# Side-chain replacements in a minibinder against a GIY-YIG domain-containing protein

The target was a GIY-YIG domain-containing protein from the Bacteroidota/Chlorobiota group.

Target sequence: MDHNYFVYILTNKNRTVLYTGVTNDLEVRLKQHVENRENKFAFTFKYNCHYLIFFERYQFVEQTIEREKEIKGWTRKKKNELIEFFNPKWRFLNEEIIER

Starting binder sequence: NNYLVDRWVVTFEKGESLVIVRIVLRRGKLEAEVEPIYGKEAEAIAKKLRAIVARLIDKEKPALLLSELMEFATKNGIAVDIEDEVIPEENLNQ

Folding the sequences together gives this model.
Amino acid sequence: MDHNYFVYILTNKNRTVLYTGVTNDLEVRLKQHVENRENKFAFTFKYNCHYLIFFERYQFVEQTIEREKEIKGWTRKKKNELIEFFNPKWRFLNEEIIER
Amino acid sequence: NNYLVDRWVVTFEKGESLVIVRIVLRRGKLEAEVEPIYGKEAEAIAKKLRAIVARLIDKEKPALLLSELMEFATKNGIAVDIEDEVIPEENLNQ
């Protein structure tokens, strides 16, 4: 089975805060609960950034980490352009990743 | 990015076990702390993570440490997430 790594962007409900992250399991990442108090030091917990609006899949971990570092260094405008190309309506994609 | 010290929070989740690795790069010096949070396997996972950290911490290369931690998690069926601990674009309510 191939390894899959993801660079992803989360936002809050009002789309005013963006968070970029890296994971090997996007579904597990999205299922994490806010009430998990032991994870309170996480940025997404503090700012309620739980809504997925962008992701990229990579086979290799080094490429994934390098991409996240690149995106992290961009201006908000450039991040918005990337998101809008991928997801022009800024839809919350969580349910599409989490199988029902 | 702002003028903040580079910090990462790496979360490892396997079933109901959770371990956190906090990584800081300050003035070219890399530091990391491994904290088992809860769960039956947390201490065992933490022990293995500490061995990885011990092997790599003196290389002062955060991307290398992060990639090795991610590969370890993936090879062992552990979900892993890297989060930057950075204050977002001045959400300071003043």

All structures and effects on binding described here came from computation, not from experiment.

## Trial 1: Position 38

Phenylalanine in place of Tyr38, in the binder's third strand, left predicted affinity about the same. The tyrosine had rested against target Glu38, whereas phenylalanine, which lacks the hydroxyl, made no lasting contact. That contact apparently contributed little, and the starting sequence remained the working design.

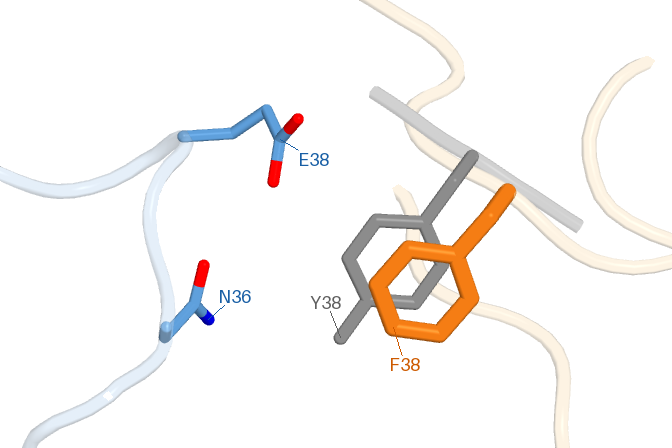
Phenylalanine (orange) in place of binder Tyr38 (gray), with target Asn36 and Glu38 in blue. Here and below, any dashes link polar atoms that lie close in one sampled model; the text follows the consensus of the predictions, so the two can differ.

## Trial 2: Position 74

With serine in place of Thr74 in the binder's second helix, the modelled interaction was essentially unchanged. Both side chains hydrogen-bonded to target Tyr5 and Asn24 and lay against Tyr5, although serine no longer reached target His3. Threonine's extra methyl group therefore seemed dispensable, but the working design kept Thr74.

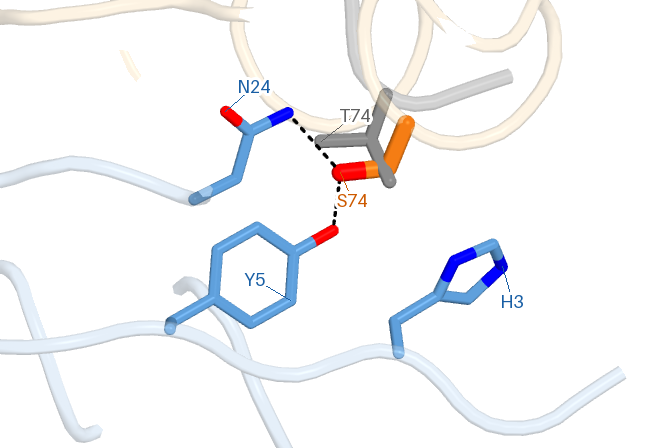
Serine in place of binder Thr74, with target His3, Tyr5 and Asn24.

## Trial 3: Position 80

Glutamine in place of Val80, in the binder's fourth strand, decreased predicted affinity sharply and was rejected. Valine had sat against target Asn24 while its backbone hydrogen-bonded to target Thr23 and Asn24. The glutamine variant could not be placed reliably on the target, so its contacts were unknown. Valine favors strand geometry, and a longer, polar side chain may have unsettled this backbone pairing.

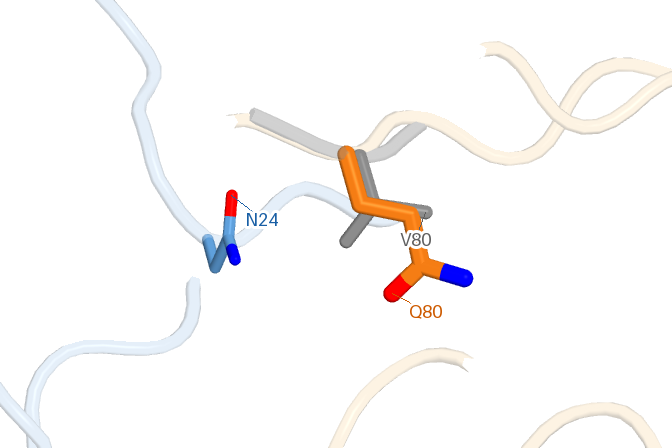
Glutamine in place of binder Val80, with target Asn24.

## Trial 4: Position 84

Tryptophan in place of Asp84, farther along the binder's fourth strand, made the modelled interaction stronger. Aspartate had formed a salt bridge with target Lys72 but also lay near the negatively charged target Glu68. Tryptophan spread across target Glu68, Lys69 and Lys72, and its backbone hydrogen-bonded to target Tyr19 and Lys72.

Lysine and glutamate have hydrocarbon stems that a large ring can cover. That packing, with relief of the repulsion, probably outweighed losing the salt bridge and a contact between binder Pro88 and target Tyr47. Trp84 entered the working design.

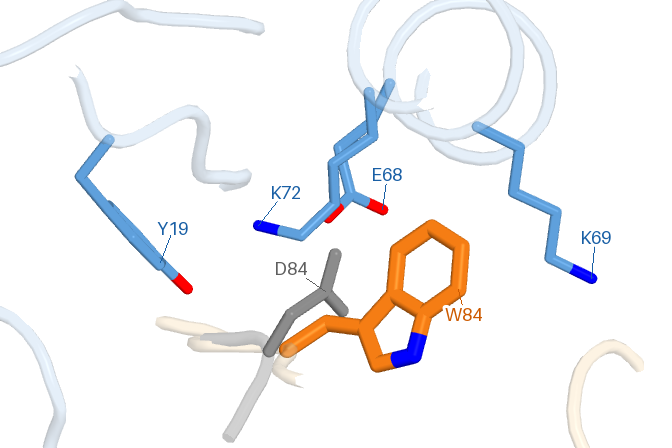
Tryptophan in place of binder Asp84, with target Tyr19, Glu68, Lys69 and Lys72.

## Trial 5: Position 71

With lysine in place of Glu71 in the binder's second helix, predicted affinity increased. Both residues touched target Val61, but glutamate had put a negative charge beside target Glu62, whereas lysine formed a salt bridge with it. The better match of charges was the likely reason for the gain, and Lys71 was carried forward.

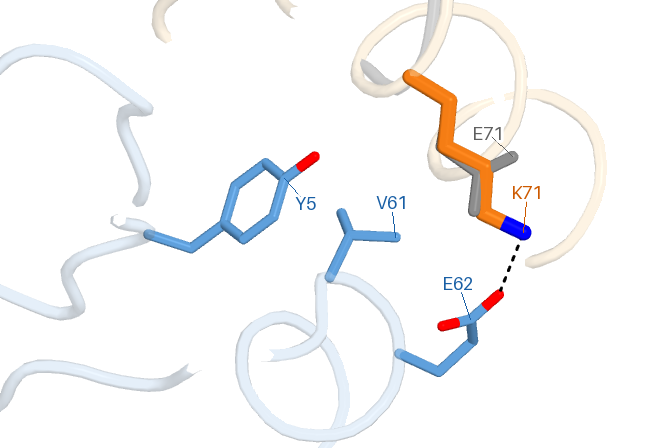
Lysine in place of binder Glu71, with target Tyr5, Val61 and Glu62.

## Trial 6: Position 71

Tyrosine in place of the binder's new Lys71 was expected neither to help nor to hurt. It gave up the salt bridge, but lay against target Tyr5, Val61 and Glu62 and hydrogen-bonded to Glu62 and the Val61 backbone. A positive charge thus seemed optional: either these contacts compensated, or removing glutamate had been the main benefit all along. Lys71 stayed.

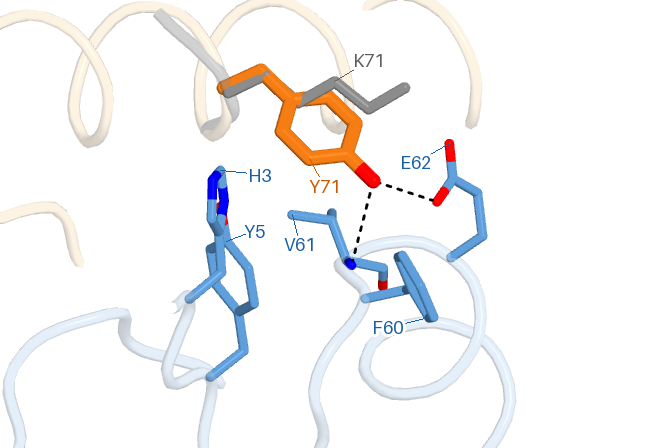
Tyrosine in place of binder Lys71, with target His3, Tyr5, Phe60, Val61 and Glu62.

## Trial 7: Position 74

Valine in place of Thr74, in the binder's second helix, weakened the modelled interaction. Valine is shaped like threonine but has no hydroxyl. It touched target His3, Tyr5 and Asn24 without the former hydrogen bonds to Tyr5 and Asn24, and binder Met70 lost contact with target Val22. Since serine had been tolerated, the hydroxyl was probably what mattered. Thr74 was retained.

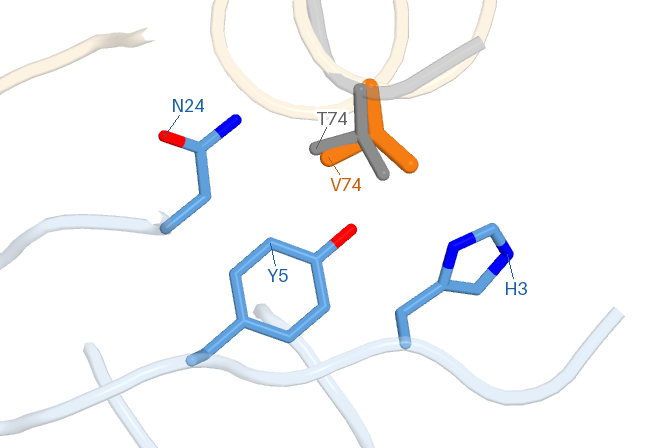
Valine in place of binder Thr74, with target His3, Tyr5 and Asn24.

## Trial 8: Position 73

Glutamine in place of Ala73, in the same binder helix, was expected to hurt binding severely. Alanine had only grazed target Asn24, and the variant gave no trustworthy bound arrangement, so the contacts did not explain the loss. One possibility was that the larger side chain had no room, either within the binder or against the target. Ala73 was kept.

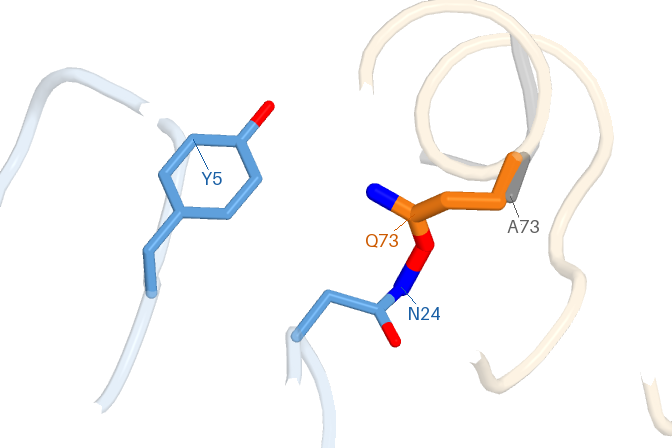
Glutamine in place of binder Ala73, with target Tyr5 and Asn24.

## Trial 9: Position 78

Leucine in place of Ile78, in the loop before the binder's fourth strand, made no appreciable difference to predicted affinity. Each residue hydrogen-bonded to target Asn24 through its backbone, which plausibly explained why a similar hydrophobic side chain served equally well. The replacement was not adopted.

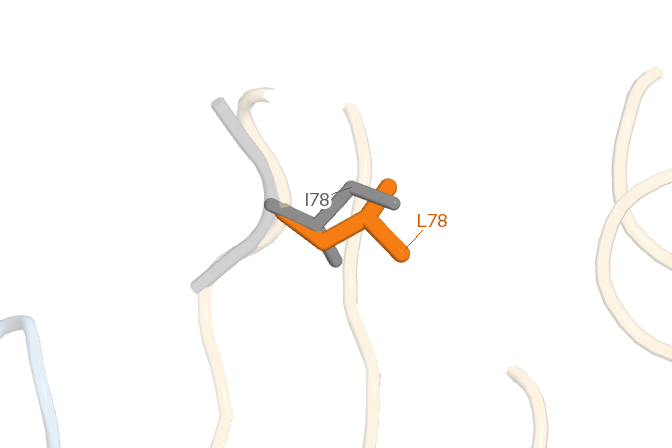
Leucine in place of binder Ile78, with no target residue near enough to be drawn.

## Trial 10: Position 85

With valine in place of Glu85 in the binder's fourth strand, the modelled interaction held steady. Either side chain leaned on target Phe43, and in the variant binder Trp84 picked up contact with target Glu68, which came and went between models. The negative charge seemed unnecessary here, though Glu85 remained in the working design.

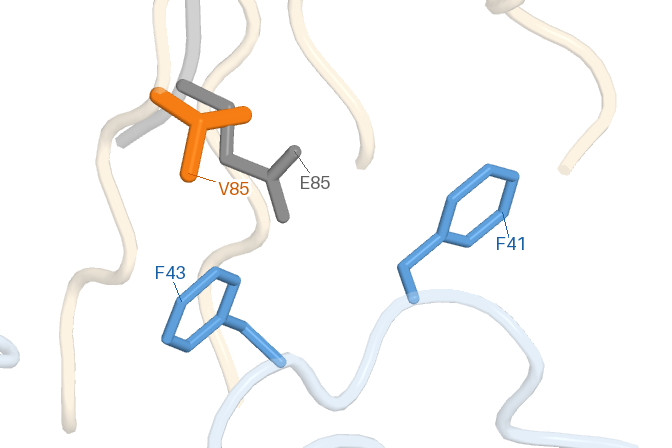
Valine in place of binder Glu85, with target Phe41 and Phe43.

## Trial 11: Position 94

Methionine in place of Gln94, the binder's C-terminal residue, left predicted affinity roughly where it was. Both residues merely brushed target Phe41. Methionine can pack well against aromatic rings, but chain ends are often mobile, and this one may have been too loosely held to benefit. Gln94 stayed.

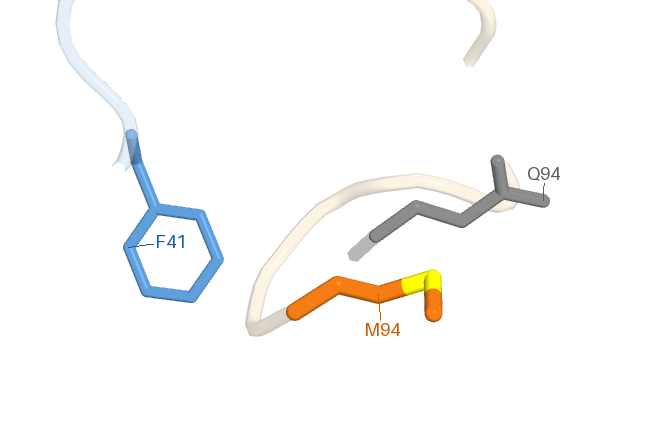
Methionine in place of binder Gln94, with target Phe41.

## Trial 12: Position 22

Alanine in place of Arg22, in the binder's second strand, was expected to be neutral for binding. Arginine's marginal contact with target Glu38 disappeared, while binder Ser67 came against target Val61. Despite their opposite charges, the arginine and glutamate had formed no salt bridge, so there was probably little to lose. The working design did not change.

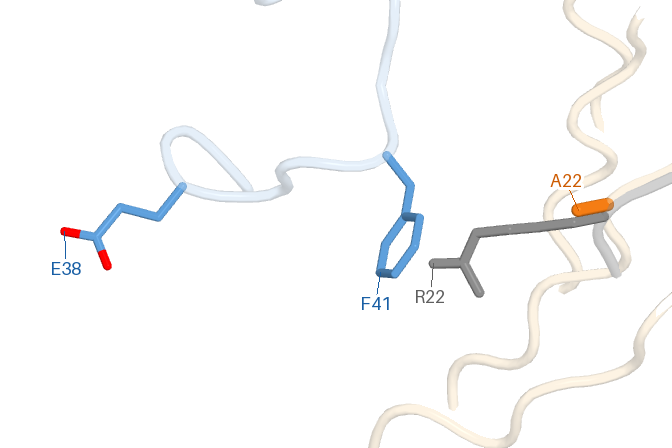
Alanine in place of binder Arg22, with target Glu38 and Phe41.

## Trial 13: Position 9

Leucine in place of Val9, in the binder's first strand, increased predicted affinity. Valine had made no consistent contact with the target, whereas leucine nestled against target Phe41, Ala42 and Phe43. Its extra length probably let it cover this hydrophobic patch.

Neighbors on the strand may have contributed too. Binder Thr11 gained a hydrogen bond to target Asn39, and binder Arg7 met target Phe43, although it also approached the similarly charged target Lys46. Leu9 joined the working design.

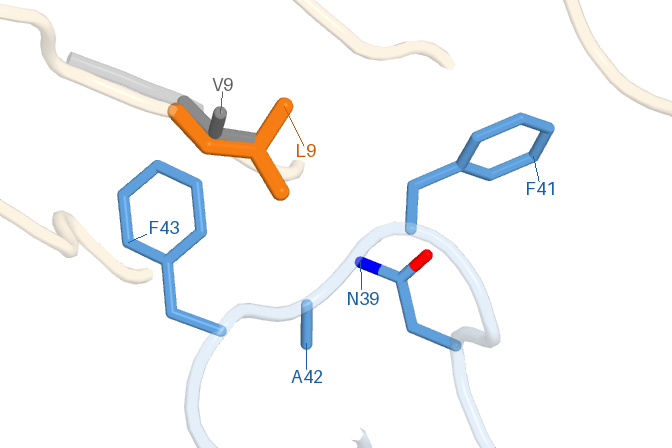
Leucine in place of binder Val9, with target Asn39, Phe41, Ala42 and Phe43.

## Trial 14: Position 83

With histidine in place of Glu83 in the binder's fourth strand, the modelled interaction got weaker. Glutamate had lain against target Tyr19, Ala42 and Phe43, formed a salt bridge with target Arg29, and hydrogen-bonded to target Thr44 and the Phe43 backbone. Histidine kept only the packing against Tyr19 and Phe43, adding a hydrogen bond to Tyr19.

Elsewhere, binder Leu9 lost contact with target Phe41, and binder Arg7 drew away from target Phe43 and Lys46. New hydrogen bonds from binder Tyr38 to the target Arg37 backbone and from binder Asp81 to target Tyr19 did not make up the difference. The site seemed to suit a carboxylate, which can pair with arginine while accepting hydrogen bonds. Glu83 was retained.

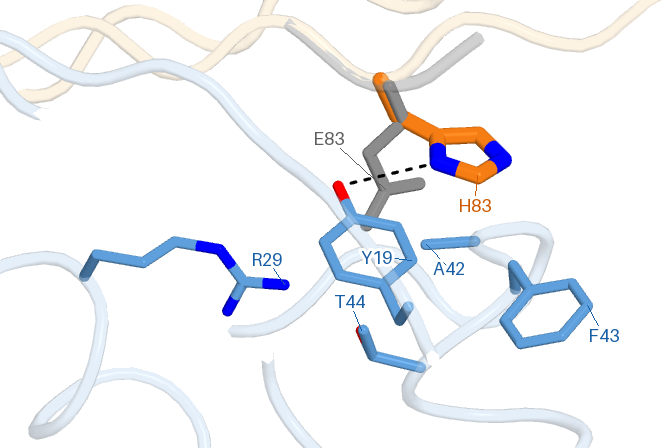
Histidine in place of binder Glu83, with target Tyr19, Arg29, Ala42, Phe43 and Thr44.

## Trial 15: Position 13

Lysine in place of Glu13, in the binder's first strand, had no clear effect on predicted affinity. Glutamate's hydrogen bond to target Gln32 and salt bridge with target Arg37 gave way to a salt bridge with target Glu35. With partners of both signs nearby, this position apparently accommodated either charge. Glu13 was kept.

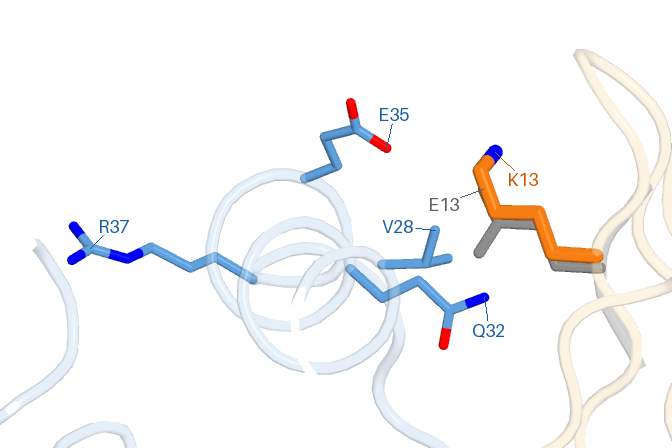
Lysine in place of binder Glu13, with target Val28, Gln32, Glu35 and Arg37.

## Trial 16: Position 81

Tyrosine in place of Asp81, in the binder's fourth strand, left the modelled interaction about as strong as before. It still touched target Thr23 and Arg29, but lost aspartate's salt bridge with Arg29 and its packing and hydrogen bond with target Tyr8. Instead it lay against target Gln32 and hydrogen-bonded to it. Binder Glu13 also gained packing against Gln32, as did binder Thr11 and Leu18 against target Asn39. Gains and losses may have cancelled, and Asp81 stayed.

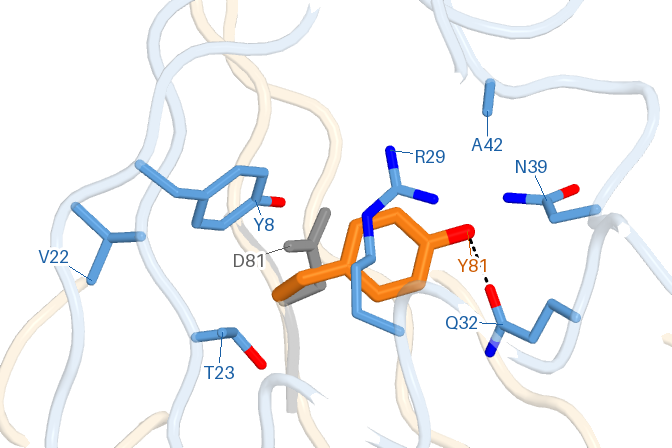
Tyrosine in place of binder Asp81, with target residues including Tyr8, Thr23, Arg29 and Gln32.

## The final design

The best design combined tryptophan in place of Asp84, lysine in place of Glu71 and leucine in place of Val9. Its predicted affinity was far higher than that of the starting binder, and its interface was modelled with confidence.

Final binder sequence: NNYLVDRWLVTFEKGESLVIVRIVLRRGKLEAEVEPIYGKEAEAIAKKLRAIVARLIDKEKPALLLSELMKFATKNGIAVDIEWEVIPEENLNQ

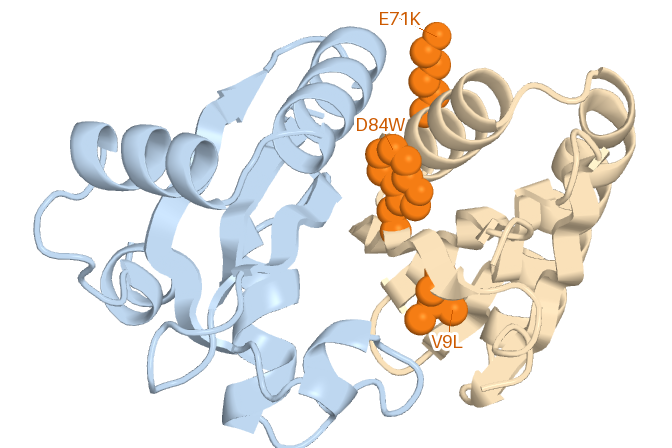
The final complex, with the target pale blue, the binder pale orange and the side chains of binder Leu9, Lys71 and Trp84 as orange spheres.

## What this target wants from a binder

The predictions favored an interface built around the binder's fourth strand, where the backbones of Val80 and Ile82 paired with those of target Asn24 and Val22. Along that strand they preferred compact valine at position 80, a carboxylate at 83 facing target Arg29 and Thr44, and a large aromatic ring at 84 against target Lys69 and Lys72.

In the binder's second helix, they favored small alanine at 73, a hydroxyl at 74 for target Tyr5 and Asn24, and lysine or tyrosine at 71 beside target Glu62. Binder Met70 also lay against the target but was never varied. In the first strand, position 9 did better with a hydrophobic side chain long enough to reach target Phe41, Ala42 and Phe43. Binder positions 13, 22, 38, 78, 81, 85 and 94 each tolerated the one replacement tried.

The predictions argued against acidic side chains at binder positions 71 and 84, near target glutamates, and against giving up the hydroxyl at 74 or the carboxylate at 83. Above all, they disfavored long, polar glutamine in place of binder Ala73 or Val80.